A binder for this archaeal type III secretion system chaperone has to cover a mixed surface, where nonpolar strand residues lie among loops rich in aspartate and glutamate. Burying the former is generally favorable, while stripping water from the latter has a cost. All structures here are modelled, and each outcome is a prediction from scoring them, with nothing measured.

Target: MLNGEGEICLLIDKVASLLDEAGLKYVRQKDAIVMHWETDYFNDLTVVVLTSPDEKWLFMVAWLANVSEIPEESRLSLFYMLLKENFRQNGIKYGVDNDDTLFVSVETADTDLTTEEIKRYVLHLVNACDKFVEITKGT

Starting minibinder, with two helices and looped ends: MFLAFLGDTRRFLLRRLRSSRSSLEAIAARAEEEPNSLAVVTAVAMLEILEDIDDDDDDEYEINRRR

In silico complex, binder last:
């Protein structure tokens, strides 16, 4: 990605600049941005922001719980409710990674990002994480 | 449903990273074939974070609040 001065600017650096403009706090760890959030259910929700090597994708991810922490008899109900929630909510997904960790992600190929869009994406992710906790109480 | 307290996902994430290293390495090895997928990008990033993990005893980071 190029800025108007002909310099190559990495998408992750652009995202960091937008977070600064939004007044949101973060730290850089290698190629990642790490954010910490206090929410209704989390004292310290860790959000990891990443970009793809081809500079075409922005990812925001939170890992919440391992499947092994969920009683076996509740797993089918929980997974079904999360699949339905994927249909109900726009632009987020609940999932299970290859280590059986339940996560929530926001993924966008829109690299022409604004400060307001970044705020909206991260708040949406954070709210989806609290919604996950509410869903687990219903199973 | 019986979940452990979910109030602090940082320590959960760090423990997960340490116990999942070989799985993350297997996924990251697919970077030549699928370098841009969520699975590969997160695996590579987690391995890099794991290599730079500091001790927990003096973490200074700021927390965002929704209010």
């Amino acid at each position: 990605m190029l800025n108007g001065e002909g310099e190559i600017c990495l998408l992750i650096d652009k995202v960091a600049s937008l977070l600064d403009e939004a007044g949101l706090k973060y730290v850089r760890q290698k190629d990642a941005i790490v954010m910490h959030w206090e929410t209704d259910y989390f004292n310290d929700l860790t959000v990891v922001v990443l970009t793809s090597p081809d500079e075409k994708w922005l990812f925001m991810v939170a890992w919440l719980a391992n499947v092994s922490e969920i009683p076996e008899e509740s797993r089918l109900s929980l997974f079904y409710m999360l699949l339905k929630e994927n249909f109900r909510q726009n632009g987020i997904k609940y999932g299970v990674d290859n280590d059986d960790t339940l996560f929530v992600s926001v993924e966008t190929a829109d690299t022409d990002l604004t400060t307001e869009e970044i705020k909206r994406y991260v708040l949406h992710l954070v709210n989806a994480c609290d919604k996950f906790v509410e869903i687990t109480k219903g199973t | 449903m019986f979940l452990a307290f979910l109030g602090d996902t940082r320590r959960f994430l760090l423990r997960r990273l340490r116990s999942s290293r070989s799985s993350l390495e297997a996924i990251a090895a697919r970077a030549e074939e699928e370098p841009n997928s969520l699975a590969v990008v997160t695996a590579v990033a987690m391995l890099e974070i794991l290599e730079d993990i500091d001790d927990d005893d003096d973490d200074e980071y700021e927390i965002n609040r929704r209010r």

Edited positions belong to the binder, and their contact partners to the target. Each trial is compared with the best design so far, initially the starting one, and its edits carry forward only if it improves on that design.

Trial 1 makes T9S, N36G, E48R and I63Y. N36, between the helices, hydrogen-bonds to target D54, and I63 lies against H36, W37 and E38. The variant is predicted to bind far worse. R48 gains a salt bridge to D31, but G36 loses the D54 bonds and S9 leaves F42, which may outweigh it.

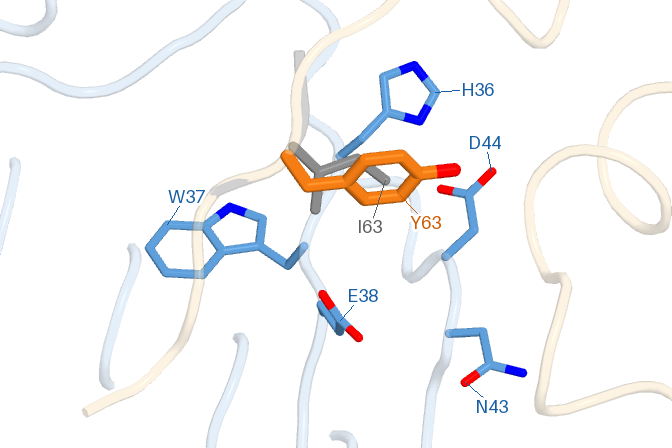
I63Y, with the old side chain gray, the new one orange and target residues, including H36, W37 and D44, blue. The close-ups each come from a single predicted structure, whose polar contacts are dashed; the text goes by what most predictions agree on, which may be fewer bonds.

Trial 2 combines F2L, R16D, P35R and E62L. R16, in the first helix, rests on target W63 and T101 and pairs with D97 and D99. These edits are predicted to be strongly deleterious. D16 holds no steady contact, plausibly because a short acid neither reaches the tryptophan nor suits the nearby aspartates.

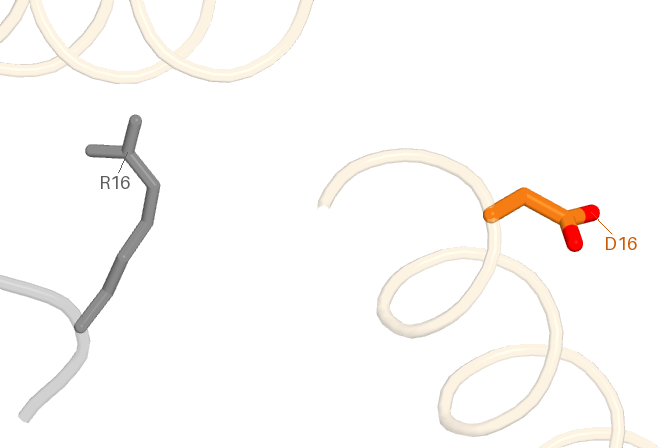
R16D, with the old binder overlaid on the new pose and no target residue close enough to draw.

Trial 3 makes F2L, N36S, M46L and E62K. N36 touches target S52 and D54, while M46, in the second helix, covers V48 and W63. This is predicted to destabilize the complex. S36 keeps only one bond to D54 and L46 keeps only W63, so either loss could contribute.

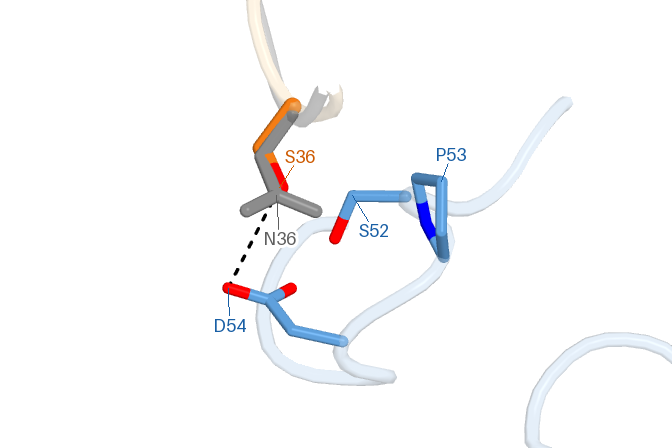
N36S beside target S52, P53 and D54.

Trial 4 brings F12Y, L13F, M46F and N64D. The first three old residues all touch target W63, and N64 pairs its backbone with H36 and E38. Binding is predicted to be far worse. D64 keeps that pairing, but Y12 and F13 leave W63, suggesting that three new rings do not fit together here.

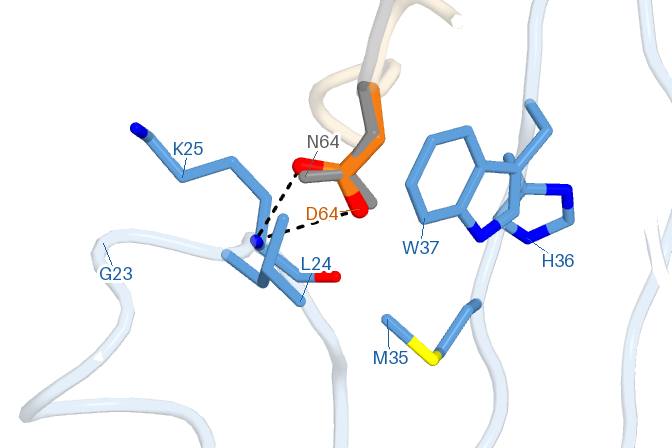
N64D near target L24, K25, H36 and W37.

Trial 5 makes L3V, L13V and P35I. L3 contacts target E69, I70 and T136, and L13 contacts W63. The set is predicted to be strongly deleterious. Both valines largely lose their partners, probably for lack of reach.

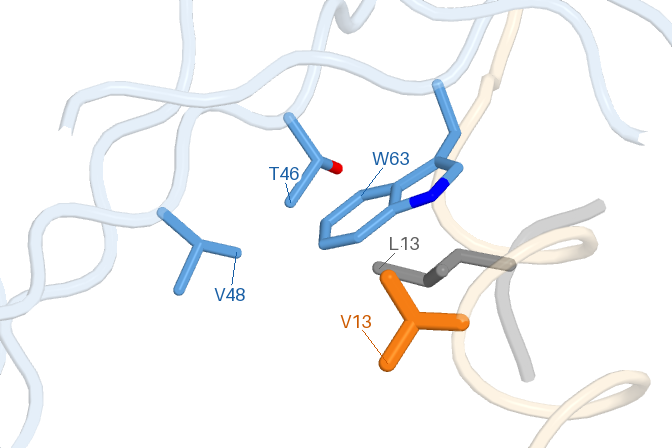
L13V with target T46, V48 and W63.

Trial 6 combines F5R, G7A, V41A and N64H. V41, in the second helix, sits against target L50, S52 and F59. The result is predicted to bind far worse. A41 retains only F59, and binder N36 loses some contacts. That looser fit may outweigh a new salt bridge from R5 to E69.

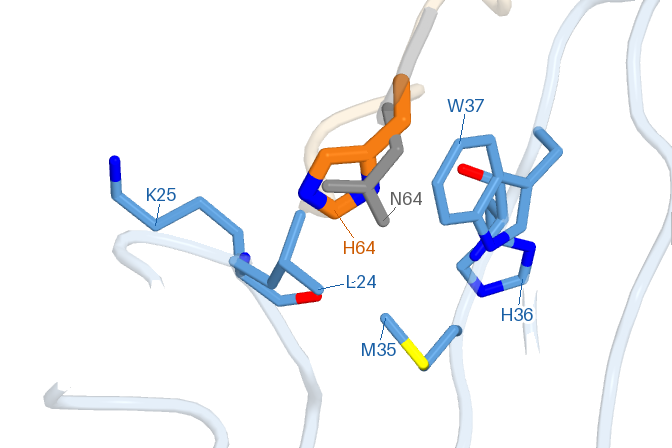
N64H near target L24, K25, H36 and W37.

Trial 7 makes L3M, S20A, E48D and R66E. R66, in the tail, touches target W37 and V126 and forms salt bridges with D40 and D130. The combination is predicted to be neutral. E66 gives up both bridges and gains a backbone hydrogen bond to E38, hinting that the positive charge is dispensable.

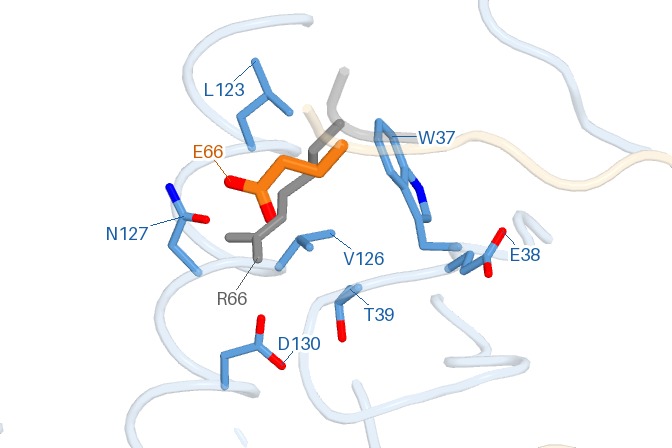
R66E with target E38, V126 and D130.

Trial 8 brings L3F, R16E, P35L and E48D. L3 lies on target I70 and T136, and R16 spans W63, D97 and D99. This is predicted to destabilize the complex greatly. F3 adds contact with F132, but E16 abandons its old partners and approaches the like-charged E69. An acid at 16 again looks like a poor match.

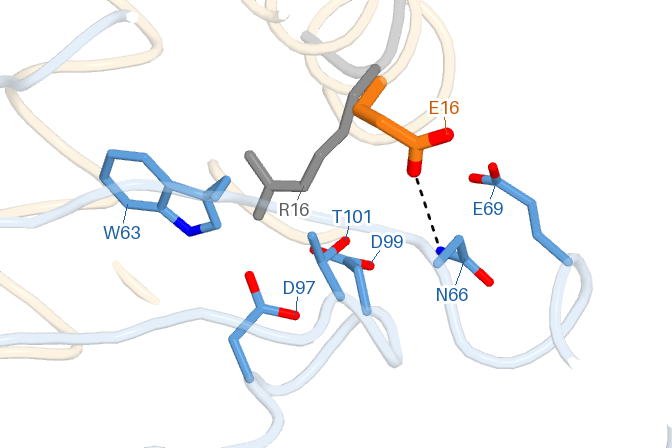
R16E with target W63, N66, E69, D97 and D99.

Trial 9 makes S20R, V41F, E62D and R66K. S20 hydrogen-bonds to target D99, V41 touches S52, and R66 pairs with D40 and D130. The variant is predicted to bind far worse. K66 keeps both bridges and R20 adds one, but binder N36 loses S52 and D54, perhaps displaced by the bulky F41.

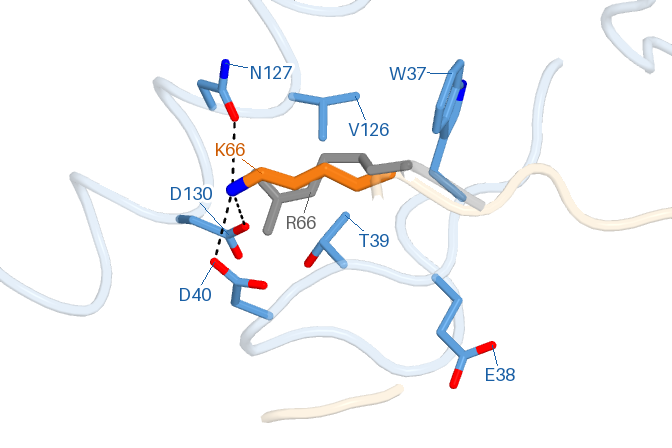
R66K with target T39, D40, V126 and D130.

Trial 10 combines L6I, E62P and N64W. L6 only grazes the target, while E62 and N64 both contact K25. The edits are predicted to be deleterious. W64 preserves the backbone pairing but loses a hydrogen bond to the K25 backbone, one possible cause.

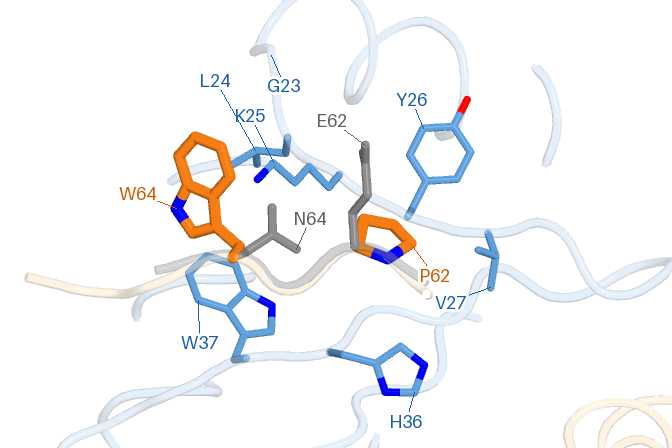
N64W and E62P near target K25, V27, H36 and W37.

Trial 11 makes R10M, S23H and L38S. S23 hydrogen-bonds to target D99, and L38, in the second helix, rests on F59 and F103. Predicted binding is far worse. The binder cannot be placed reliably, so its contacts are unknown, though a small polar serine would seem ill suited to those rings.

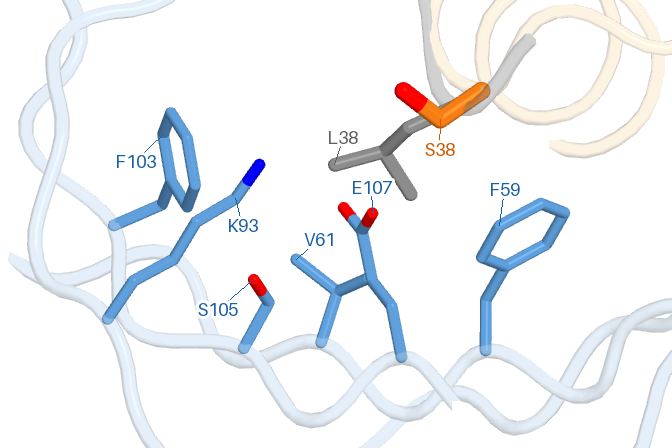
L38S with target F59, V61 and F103.

Trial 12 brings T42S, D52W and I63S. T42 touches target L50 and W63, and I63 covers H36, W37 and E38. This is predicted to bind worse. W52 reaches Q29, but S42 loses L50 and S63 disengages, so reduced nonpolar contact is a likely reason.

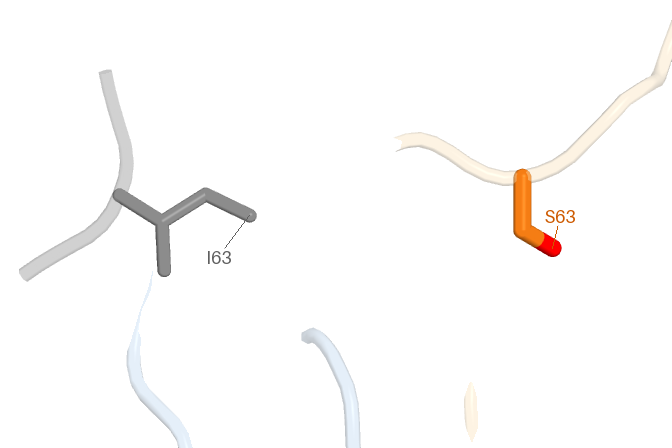
I63S, with the old binder overlaid on the new pose and no target residue near enough to show.

Trial 13 makes M1P, L6K and F12L. M1 lies near target I70 and T136, L6 skims Y41, and F12 covers W63, L64, A65 and T101. The outcome is predicted to be neutral. L12 keeps most of that packing, and new hydrogen bonds from K6 to T39, Y41 and N43 may offset the losses.

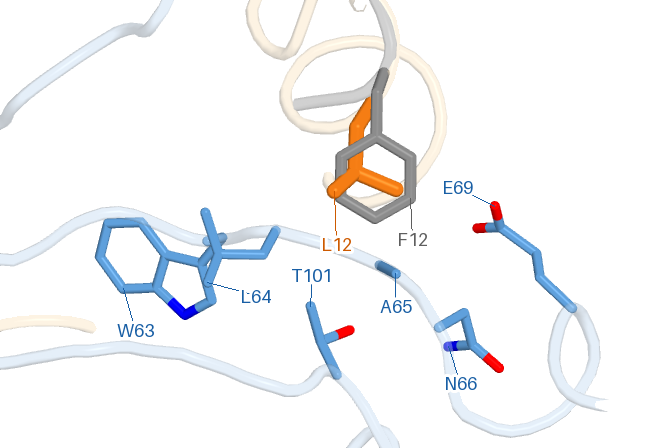
F12L with target W63, L64, A65 and T101.

Trial 14 combines S23D, N36S, E48S and E62W. The old residues touch target D99, D54, K30 and K25, respectively. The set is predicted to be strongly deleterious. No dependable arrangement of the complex emerges, so repulsion between binder D23 and target D99 is only a guess.

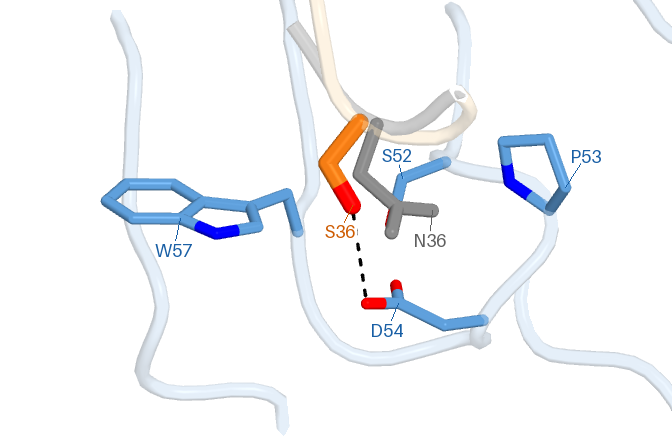
N36S with target S52, P53, D54 and W57.

Trial 15 makes L3A, F12G, Y61F and N64Y. L3 touches target I70, F12 covers W63, Y61 hydrogen-bonds to D44, and N64 pairs with H36 and E38. This is predicted to destabilize the complex severely. All four positions lose most or all contact, so the damage is probably shared.

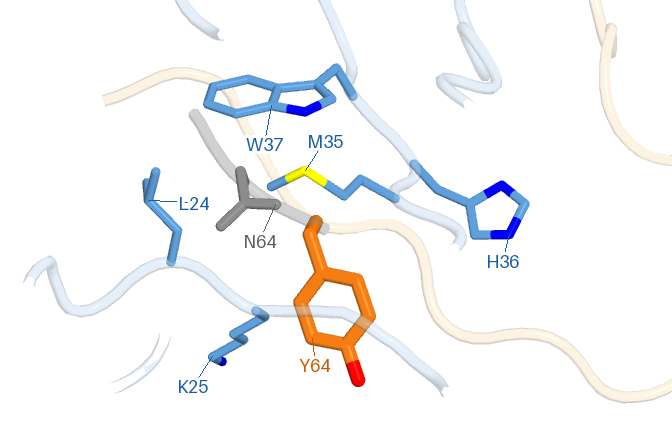
N64Y with target K25, H36 and W37.

Trial 16 brings R16Y, L38F and R66L. R16 pairs with target D97 and D99, L38 touches F59 and F103, and R66 pairs with D40 and D130. The variant is predicted to bind better and becomes the best design so far. Y16 keeps W63 and T101 and hydrogen-bonds to D97. F38 extends to V61, S105 and E107, while L66 lies on T39, V126 and N127. Broader packing may more than repay the lost salt bridges, although no single edit can be credited.

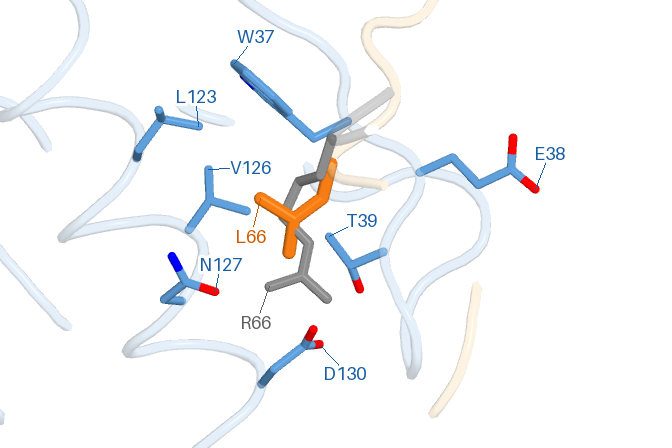
R66L with target E38, T39, V126 and N127.

Trial 17 makes R10Y, T42V, D52E and D59P. R10 grazes target H36, T42 now touches only W63, D52 meets K30, and D59 has no steady partner. The edits are predicted to be beneficial, and all are kept. Y10 settles against H36 and V42 regains L50, so better packing is a plausible explanation.

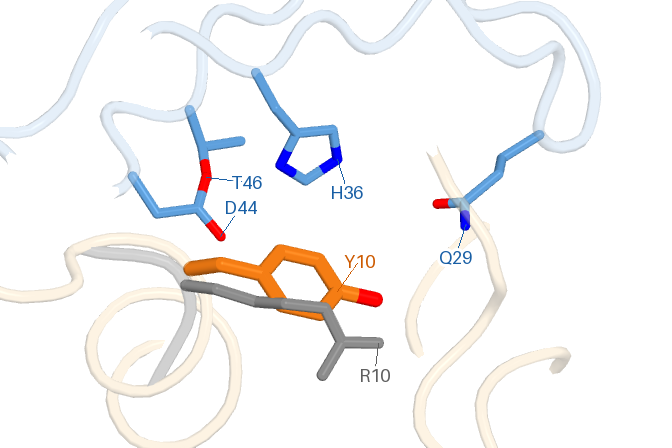
R10Y with target Q29, H36, D44 and T46.

Trial 18 combines F12A, L13F, S22E and I63L. By now F12 only brushes the target, L13 touches T46 and W63, S22 has no partner, and I63 covers H36, W37 and E38. This is predicted to stabilize the complex, and the edits are kept. F13 holds the same partners, L63 contacts H36 and D44, and binder L6 moves onto W63 and A65. Shrinking residue 12 may make room for that move and for F13, which had larger neighbors in trial 4.

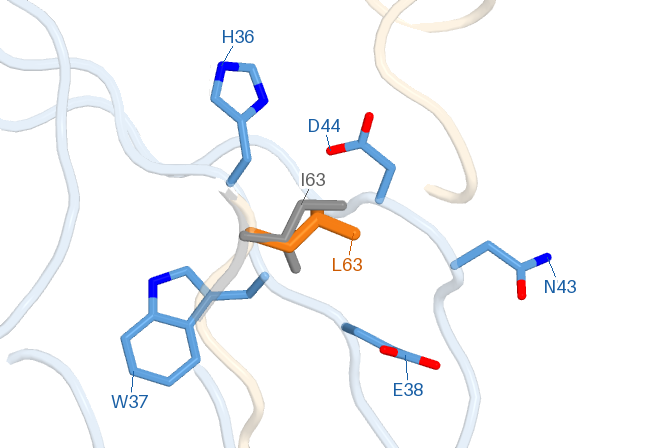
I63L with target H36, W37, E38 and D44.

The overall best design carries the edits of trials 16, 17 and 18 and is predicted to bind far better than the start, with a confidently modelled interface.

Final sequence: MFLAFLGDTYRAFLRYLRSSRESLEAIAARAEEEPNSFAVVVAVAMLEILEEIDDDDDPEYELNRLR

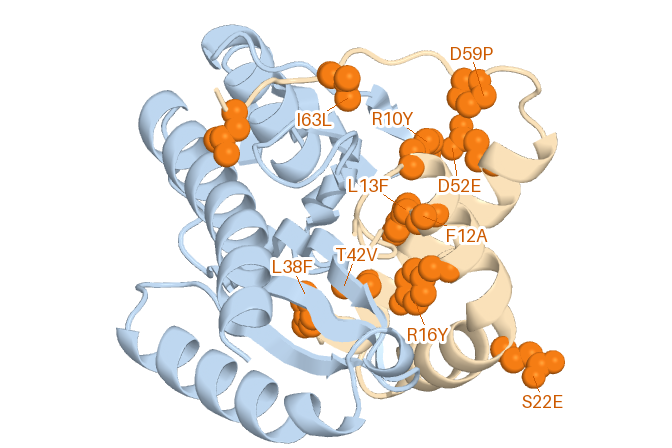
The final complex, with the target pale blue, the binder pale orange and side chains that differ from the start as orange spheres.

The predictions favor a binder whose helices cover the target's nonpolar strands. That means phenylalanine at 38 against F59, V61 and F103, valines at 41 and 42 against L50, and sizable nonpolar residues at 13 and 46 against W63. At 16 they favor a side chain such as tyrosine, which both covers W63 and donates a hydrogen bond to D97. Around this core, the favored design keeps binder N36 bonded to D54, serines 20 and 23 to D99, and N64 to the backbone of K25, H36 and E38. Binder Y10, Y61 and L63 gather at target H36, and L66 rests on V126.

Because the edits came in groups, the warnings are inferences. The predictions lean against acids at 16, replacing N36 or N64, resizing V41, and shrinking residues 13, 38, 42 or 63. An added salt bridge is not expected to make up reliably for lost packing or hydrogen bonds.